Student: The target is an archaeal DUF424 family protein: MYLKIHGKDGKKTVAVCDCELLGRVLFGNGMKLDLKKYAGFYKGEKTQDAALIADALLNADSANLVGERCIKIALEKGFASEENVMHIGGVPHLQIYRFSP

The starting minibinder is: GSVSKKELRERMRIAREELLRGLAEATGASPDEFKLVKAEVKPRDENGRFVFFFHFFPKTKEELN

Structure prediction before any mutation:
């Protein structure tokens, strides 16, 4: 899995992508996700450490996940439910934003 | 205290704009390149936090015309 943390002005955006998906273009249901064009957003540190990814997701102001392996971590930790996951060409995709009033 | 539906919609709009701007900055793209396909708001947790599941996807060439 690739893990990339984007930070600006105290806000963290965490991008996680299953490594085999990077460089692919996904199509489904009128949606397109070009993982070749957006590789710079996802291609961070390569890791298999689920605890590292879970900690990054817990502390994120927003998160963007592509792939079964990274999303399974989010589901198991309770950061999202299966109904929150969208599929693009059979590939699961999840975006999370956290907001305090 | 309670939050009106109008105020909640405005807070969702602000959150959506902030997320879109952050995504554009992180990707090096214009915010106009993305569309919102789906948005869900979970009920407030015990700490009063909202969790939004926004799905921003790049527009197709046809959608940009």
């Amino acid at each position: 899995m690739y893990l990339k943390i984007h930070g600006k002005d105290g806000k963290k955006t965490v991008a996680v992508c299953d490594c085999e998906l990077l460089g692919r273009v996904l199509f489904g249901n009128g949606m397109k996700l070009d993982l070749k064009k957006y590789a710079g957003f996802y291609k961070g540190e390569k890791t298999q450490d689920a605890a590292l990814i879970a900690d990054a997701l817990l502390n994120a102001d927003s998160a963007n996940l592509v792939g079964e392996r990274c999303i399974k971590i989010a589901l198991e930790k309770g950061f999202a439910s299966e109904e929150n996951v969208m599929h693009i060409g059979g590939v699961p995709h999840l975006q999370i934003y956290r907001f305090s009033p | 205290g309670s939050v009106s539906k109008k105020e909640l919609r405005e807070r969702m709009r602000i959150a959506r704009e902030e997320l879109l701007r952050g995504l554009a900055e992180a990707t090096g793209a214009s915010p106009d390149e993305f569309k919102l396909v789906k948005a869900e708001v979970k009920p407030r947790d015990e700490n009063g936090r909202f969790v939004f599941f926004f799905h921003f996807f790049p527009k197709t060439k046809e959608e940009l015309n």

Tutor: Every structure and change in binding discussed here is inferred by computation, not observed in an experiment.

Student: How is predicted binding affected by the binder swap F52Y?

Tutor: Hardly at all, though that is uncertain. Phe52, on the binder's second strand, makes a backbone hydrogen bond with target Tyr97 and rests against Tyr97 and Phe99. Tyrosine keeps the aromatic ring, but this variant cannot be placed reliably on the target, so its contacts are unknown. Phe52 stays.

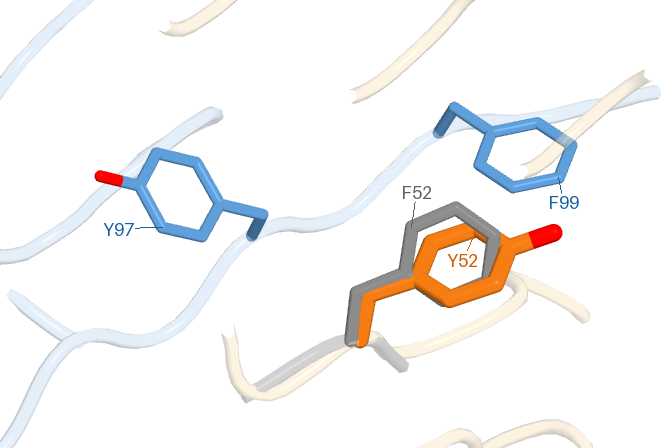
F52Y near target Tyr97 and Phe99, with the old side chain gray, the new one orange and target residues blue. Only one of the repeated predictions is pictured each time, with dashes for its possible hydrogen bonds; the text counts only contacts that most of the models share.

Student: True or false: R11Y would cost the binder some of its binding.

Tutor: False; it is predicted to gain a great deal. Arg11, on the binder's first helix, touches target Phe99, whereas tyrosine reaches both Phe99 and Pro101. Binder Ile14 and Ala15 also come against Phe99. An aromatic ring probably suits this nonpolar patch better than a flexible, charged side chain. This becomes the best design so far.

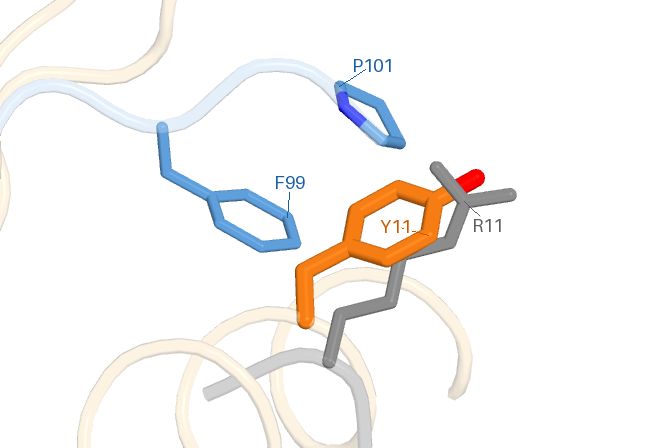
R11Y with target Phe99 and Pro101.

Student: Is a variant with E18R and H55Y expected to keep, gain or lose binding?

Tutor: It is likely to lose binding. On the helix, Glu18 hydrogen-bonds to target Tyr97 and touches Phe99; arginine gives up both and brings a positive charge near target Lys11. On the second strand, Tyr55 keeps histidine's hydrogen bond to the target's Asn84 backbone and its contact with Met86, adding His93, Leu94 and Gln95. Charge repulsion may outweigh those additions, but the two effects cannot be separated. Neither swap is kept.

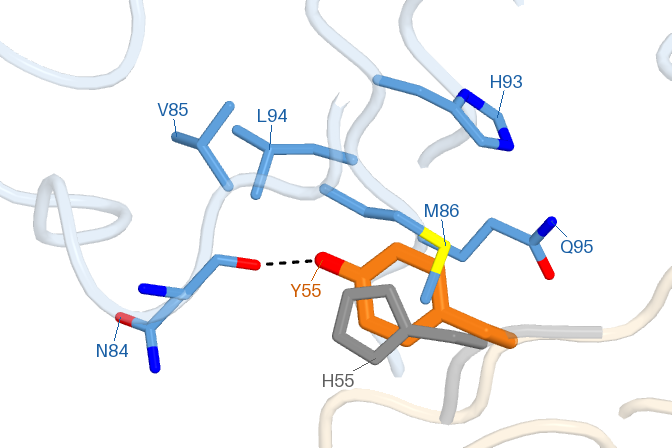
H55Y with target Asn84, Met86, His93, Leu94 and Gln95.

Student: What does A15V do to predicted binding?

Tutor: It lowers it sharply. Valine touches target Tyr97 and Phe99 from the helix just as alanine does, but binder Phe52 and Phe54 both lose contact with Tyr97. The branched side chain may crowd a spot that only fits something small, so Ala15 stays.

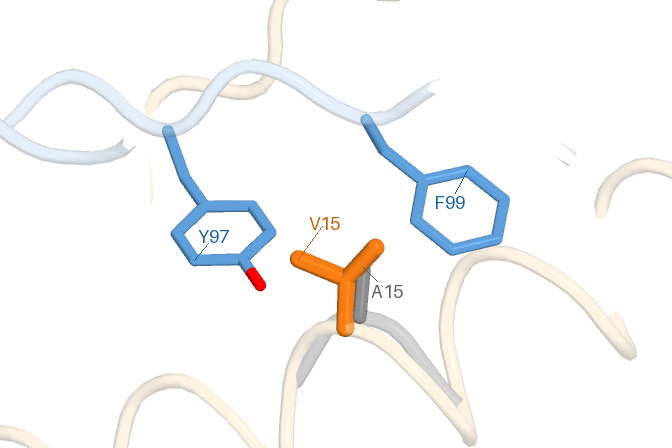
A15V with target Tyr97 and Phe99.

Student: True or false: E40R would weaken binding.

Tutor: True, in the prediction. Glu40, on the binder's first strand, only grazes target Glu83 and Asn84. Arginine might seem a natural partner for Glu83, yet it forms no lasting contact with the target. So slight a change in contacts does not explain the loss. Glu40 stays.

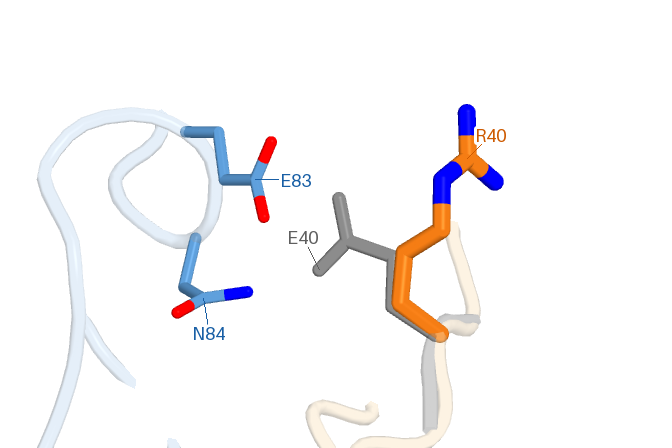
E40R near target Glu83 and Asn84.

Student: Should F52L keep, gain or lose binding?

Tutor: It is expected to lose a lot. Leucine retains the backbone bond to target Tyr97 and still touches Tyr97 and Phe99, although binder Ile14 slips off Phe99. A flat ring may fill this aromatic cluster in a way that leucine cannot. The swap is dropped.

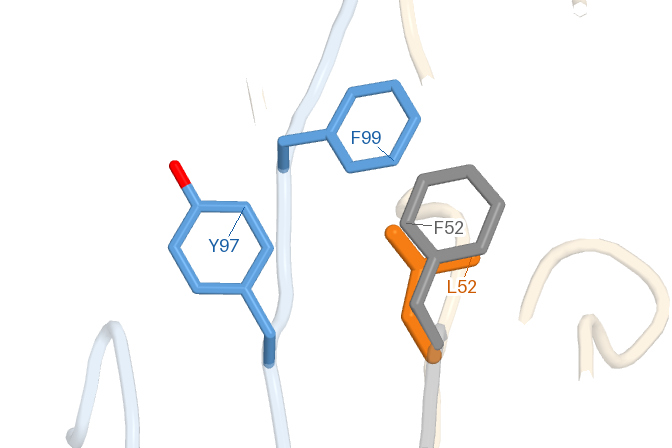
F52L with target Tyr97 and Phe99.

Student: How is binding affected by E25D together with T27M?

Tutor: Very negatively, by the prediction. Both sit toward the end of the first helix. Asp25 forms a salt bridge with target Lys8, which glutamate only brushes, and Met27 meets target Tyr38 and Phe41 as threonine does. Farther back, binder Tyr11 and Ile14 lose target Phe99, and Ala15 loses Tyr97. The helix may be shifting, though neither swap can be singled out. Both are dropped.

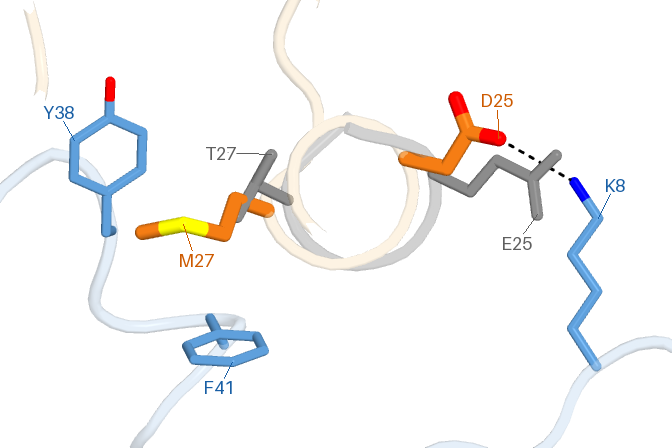
T27M and E25D with target Lys8, Tyr38 and Phe41.

Student: True or false: L23E with R49E would cost some binding.

Tutor: True, and the computed loss is large. On the helix, Glu23 keeps leucine's contact with target Phe41 and adds hydrogen bonds to Asn64 and Gln95. In a binder loop, Glu49 turns a like-charge encounter with target Arg98 into a salt bridge. However, binder Glu33 loses its hydrogen bond to target Tyr38. Burying a charge at position 23 could cost more than the new bonds repay, but either swap may be responsible. Neither is kept.

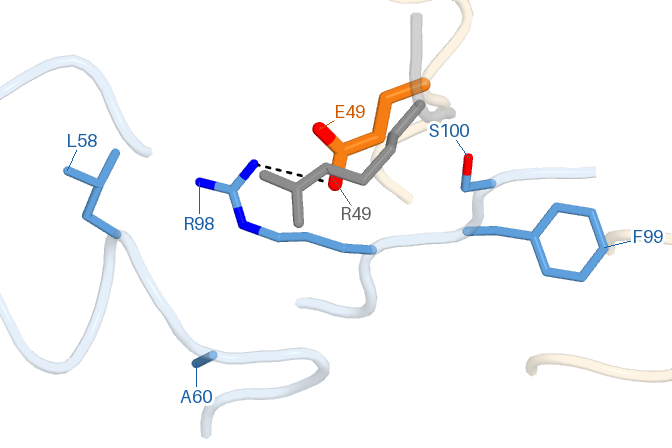
R49E with target Leu58, Ala60, Arg98, Phe99 and Ser100.

Student: Is F53I likely to keep, gain or lose binding?

Tutor: Likely to keep it. From the second strand, Phe53 touches target Ala80, Asn84, Leu94 and Ile96. Isoleucine reaches only Asn84 and Ile96, while binder Lys42 gains a hydrogen bond to Asn84. A smaller hydrophobic side chain seems sufficient here, but with no clear gain, the best design so far still carries only R11Y.

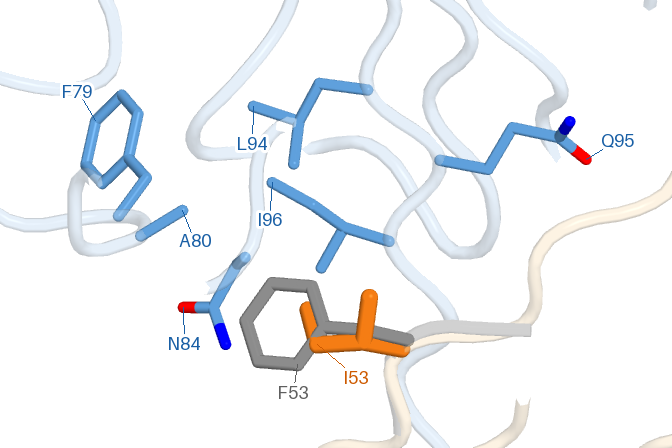
F53I near target Ala80, Asn84, Leu94 and Ile96.

Student: How does predicted binding respond to E40Y?

Tutor: It falls steeply. Tyrosine goes beyond glutamate's faint contacts, hydrogen-bonding to the backbone of target Glu83 and lying against Asn84, while binder Lys35 loses its bond to the backbone of target Gly30. These changes do not readily explain so large a drop. Glutamate fares better than either arginine or tyrosine, and it stays.

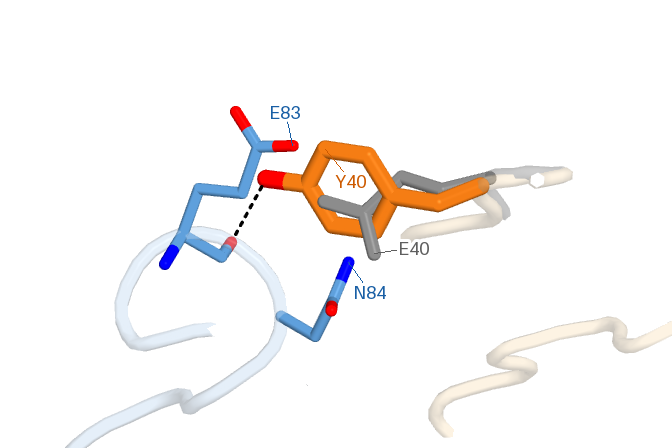
E40Y with target Glu83 and Asn84.

Student: True or false: the binder would give up some binding with L23V.

Tutor: True; it is predicted to give up a great deal. Leu23 reaches target Phe41, but the shorter valine has no stable contact with the target, and binder Glu33 again loses its bond to target Tyr38. Leucine's reach and nonpolar tip probably help seat this end of the helix, so it remains.

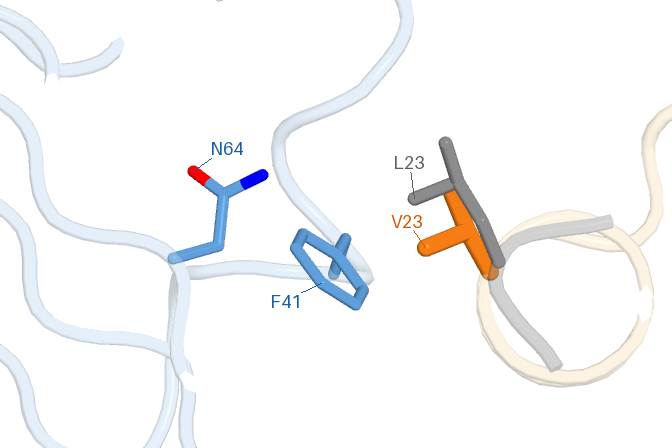
L23V near target Phe41 and Asn64.

Student: Would you expect E18P to keep, gain or lose binding?

Tutor: To lose it. Proline still touches target Phe99 but cannot make glutamate's hydrogen bond to Tyr97, which Arg18 also lacks. Proline tends to bend helices too, which may be why binder Tyr11, Ala15 and Leu23 lose contact with target Phe99, Tyr97 and Phe41, respectively. Glu18 stays.

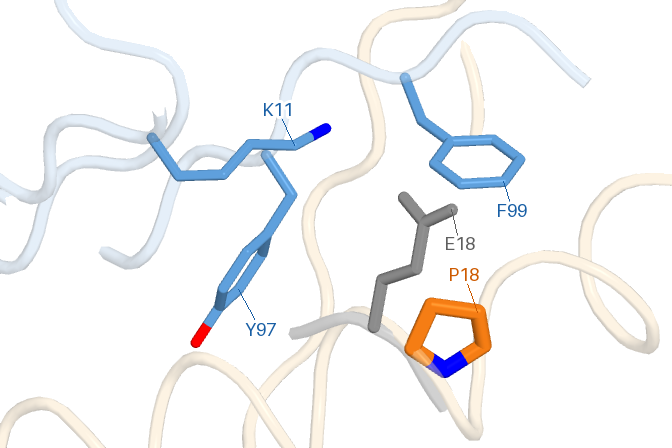
E18P near target Lys11, Tyr97 and Phe99.

Student: What happens to binding with K42E and F54P?

Tutor: It is predicted to drop heavily. Lys42, in a loop, has no persistent target contact, and glutamate there places a negative charge near target Glu83. On the second strand, Pro54 touches target Gln95 and Ile96 as well as phenylalanine's partner, Tyr97, but proline lacks a backbone NH and fits strands poorly. Repulsion, distortion or both could be at work. Neither swap is kept.

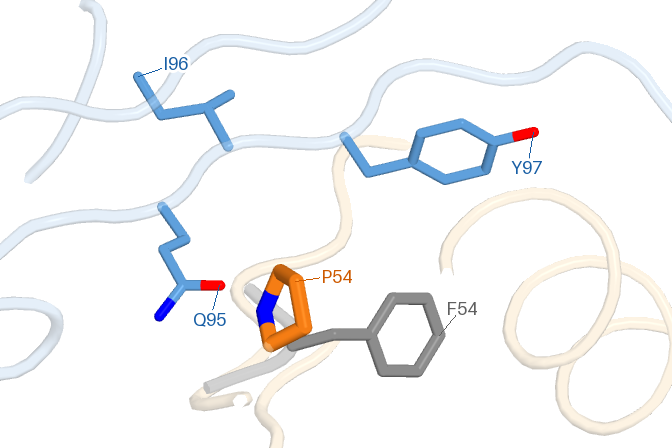
F54P with target Gln95, Ile96 and Tyr97.

Student: True or false: F52V would reduce binding.

Tutor: True, with a large modelled loss. Valine preserves the backbone bond to target Tyr97 and the contact with Phe99, but its side chain no longer reaches Tyr97. Together with the leucine variant and the more doubtful tyrosine one, this suggests that position 52 needs an aromatic ring. Phe52 remains.

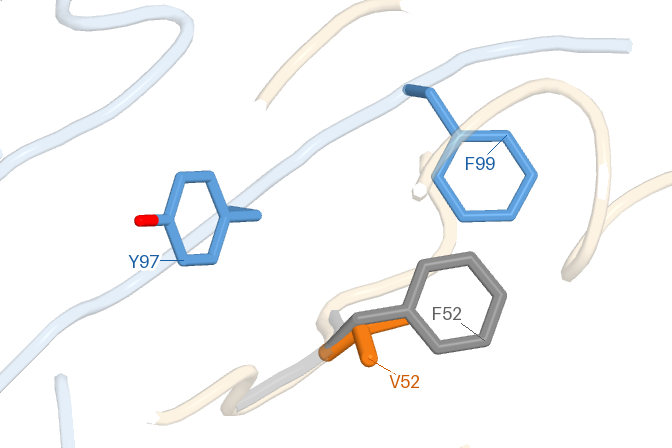
F52V near target Tyr97 and Phe99.

Student: Is F54N expected to keep, gain or lose binding?

Tutor: It is likely to lose much of it. Phe54 lies against target Tyr97, whereas asparagine merely skims Gln95. Binder His55 gains a bond to the Gln95 backbone, but Ala15 loses target Phe99. A small polar residue probably leaves the hydrophobic cluster underfilled, so Phe54 stays.

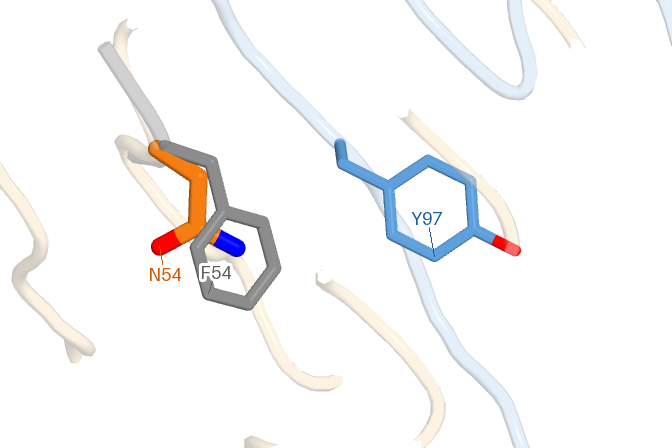
F54N near target Tyr97.

Student: How is predicted binding affected by combining F53I and F57L?

Tutor: Positively. Ile53 again touches only target Asn84 and Ile96. Farther along the strand, Leu57 keeps phenylalanine's contacts with target Met31 and Ile88 but gives up Met86 and His93. Meanwhile, binder Lys38 bonds to the target's Glu83 backbone and meets Asn84, and binder Lys42 reaches Ala80. The smaller side chains may let the neighbouring strand settle closer. Since F53I alone changes little, F57L appears to make the difference, at least alongside Ile53. Both join R11Y in the best design so far.

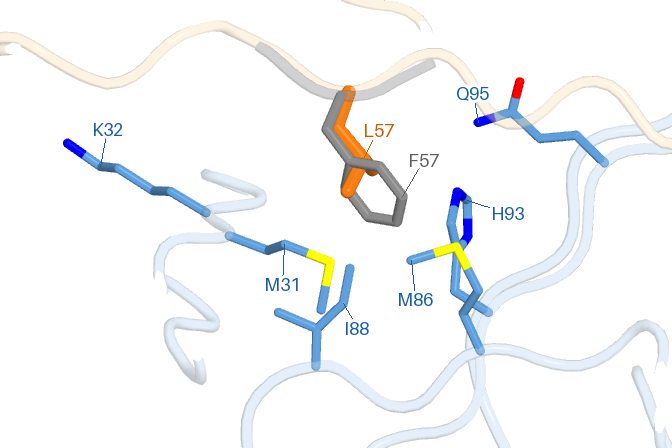
F57L near target Met31, Met86, Ile88 and His93.

Student: True or false: E18R with I53F would cost this design some binding.

Tutor: True, a loss is predicted. Arg18 again trades glutamate's contacts with target Tyr97 and Phe99 for a like charge near target Lys11. Phe53 regains target Ala80 and Leu94, but binder Lys38 loses Asn84 and Lys42 loses Ala80. Both variants containing E18R fare worse, which casts suspicion on it without isolating it. Glu18 and Ile53 stay.

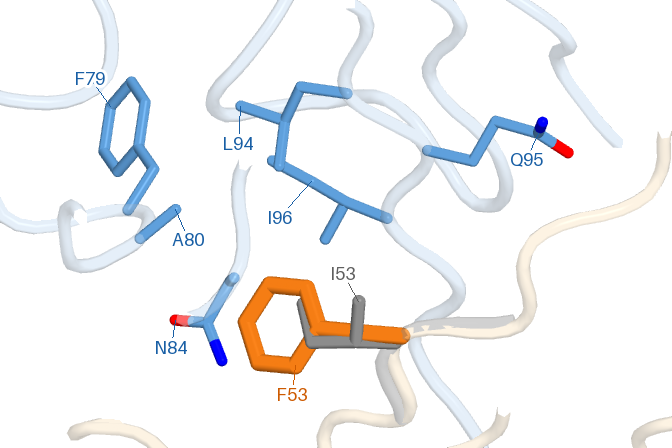
I53F with target Ala80, Asn84, Leu94 and Ile96.

Student: Should F50P keep, gain or lose binding?

Tutor: It is expected to lose substantially. Phe50, early in the second strand, makes a backbone hydrogen bond with target Phe99 and touches Phe99 and Pro101. Proline retains the bond and the Phe99 contact but loses Pro101, as does binder Tyr11. The large ring probably helps cover this nonpolar patch, and it is retained.

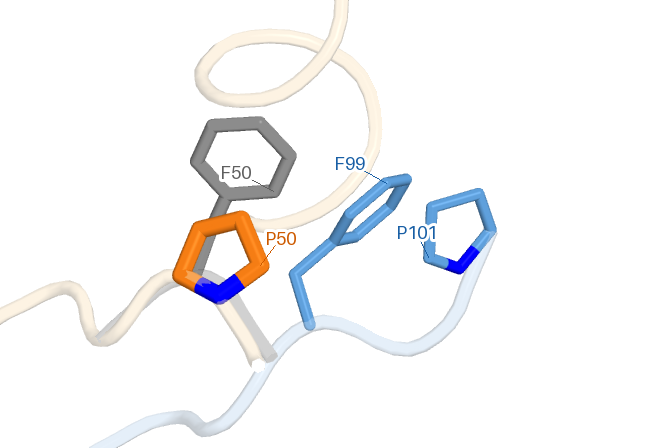
F50P near target Phe99 and Pro101.

Student: What does L19M do to predicted binding?

Tutor: It improves it. Leu19, in the middle of the first helix, touches target Tyr97; methionine keeps that contact and also reaches Gln95. Its longer, unbranched side chain may fit the space against the target's strand more closely. The swap is kept.

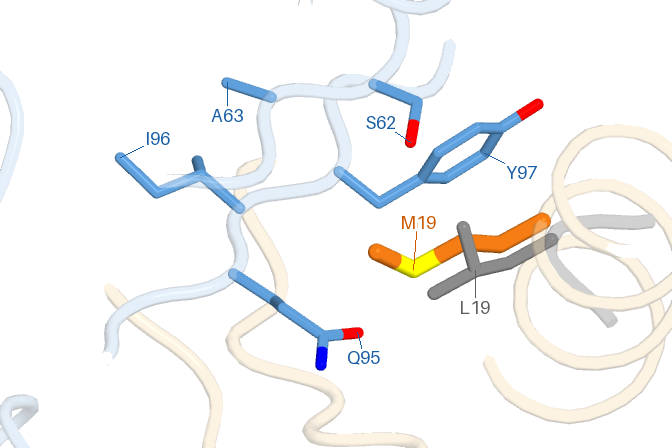
L19M near target Ser62, Ala63, Gln95, Ile96 and Tyr97.

Student: Which design is best overall?

Tutor: The one carrying R11Y, L19M, F53I and F57L. It is predicted to bind far better than the starting design, with a confidently modelled interface.

Its sequence is: GSVSKKELREYMRIAREEMLRGLAEATGASPDEFKLVKAEVKPRDENGRFVFIFHFLPKTKEELN

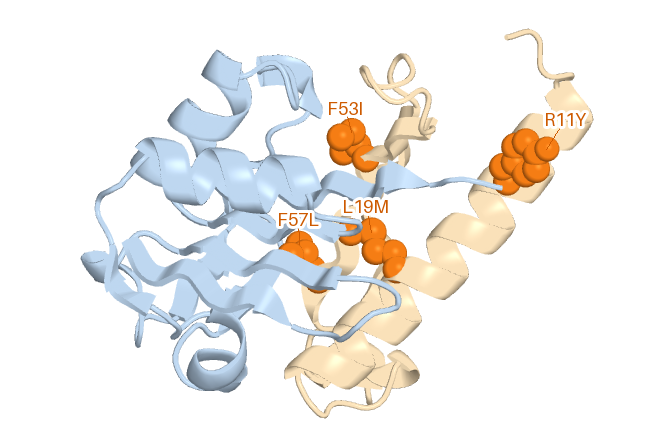
The final complex, with the target pale blue, the binder pale orange and side chains that differ from the start as orange spheres.

Student: What does this target want from a binder?

Tutor: The predictions favor a strand that pairs with the target's Gln95 to Phe99 stretch through the backbone at binder positions 50, 52 and 56, with a helix helping to cover target Tyr97, Phe99 and Pro101. That cluster prefers aromatic rings at binder positions 11, 50, 52 and 54, a small alanine at 15 and a flexible methionine at 19. Binder Glu18 adds a hydrogen bond to Tyr97 and, in the final model, a salt bridge to target Lys11.

Elsewhere, they favor leucine at binder position 23 against target Phe41, and moderate-sized hydrophobic residues at 53 and 57 together, facing target Ile96, Met31 and Ile88. Glutamate remains the preferred choice at binder position 40.

They argue against proline in the contacting helix or strand, extra bulk at position 15, shrinking 23, removing the rings at 50, 52 or 54, and probably a positive charge at 18. A new salt bridge or hydrogen bond is no guarantee of better predicted binding, particularly when existing contacts loosen elsewhere.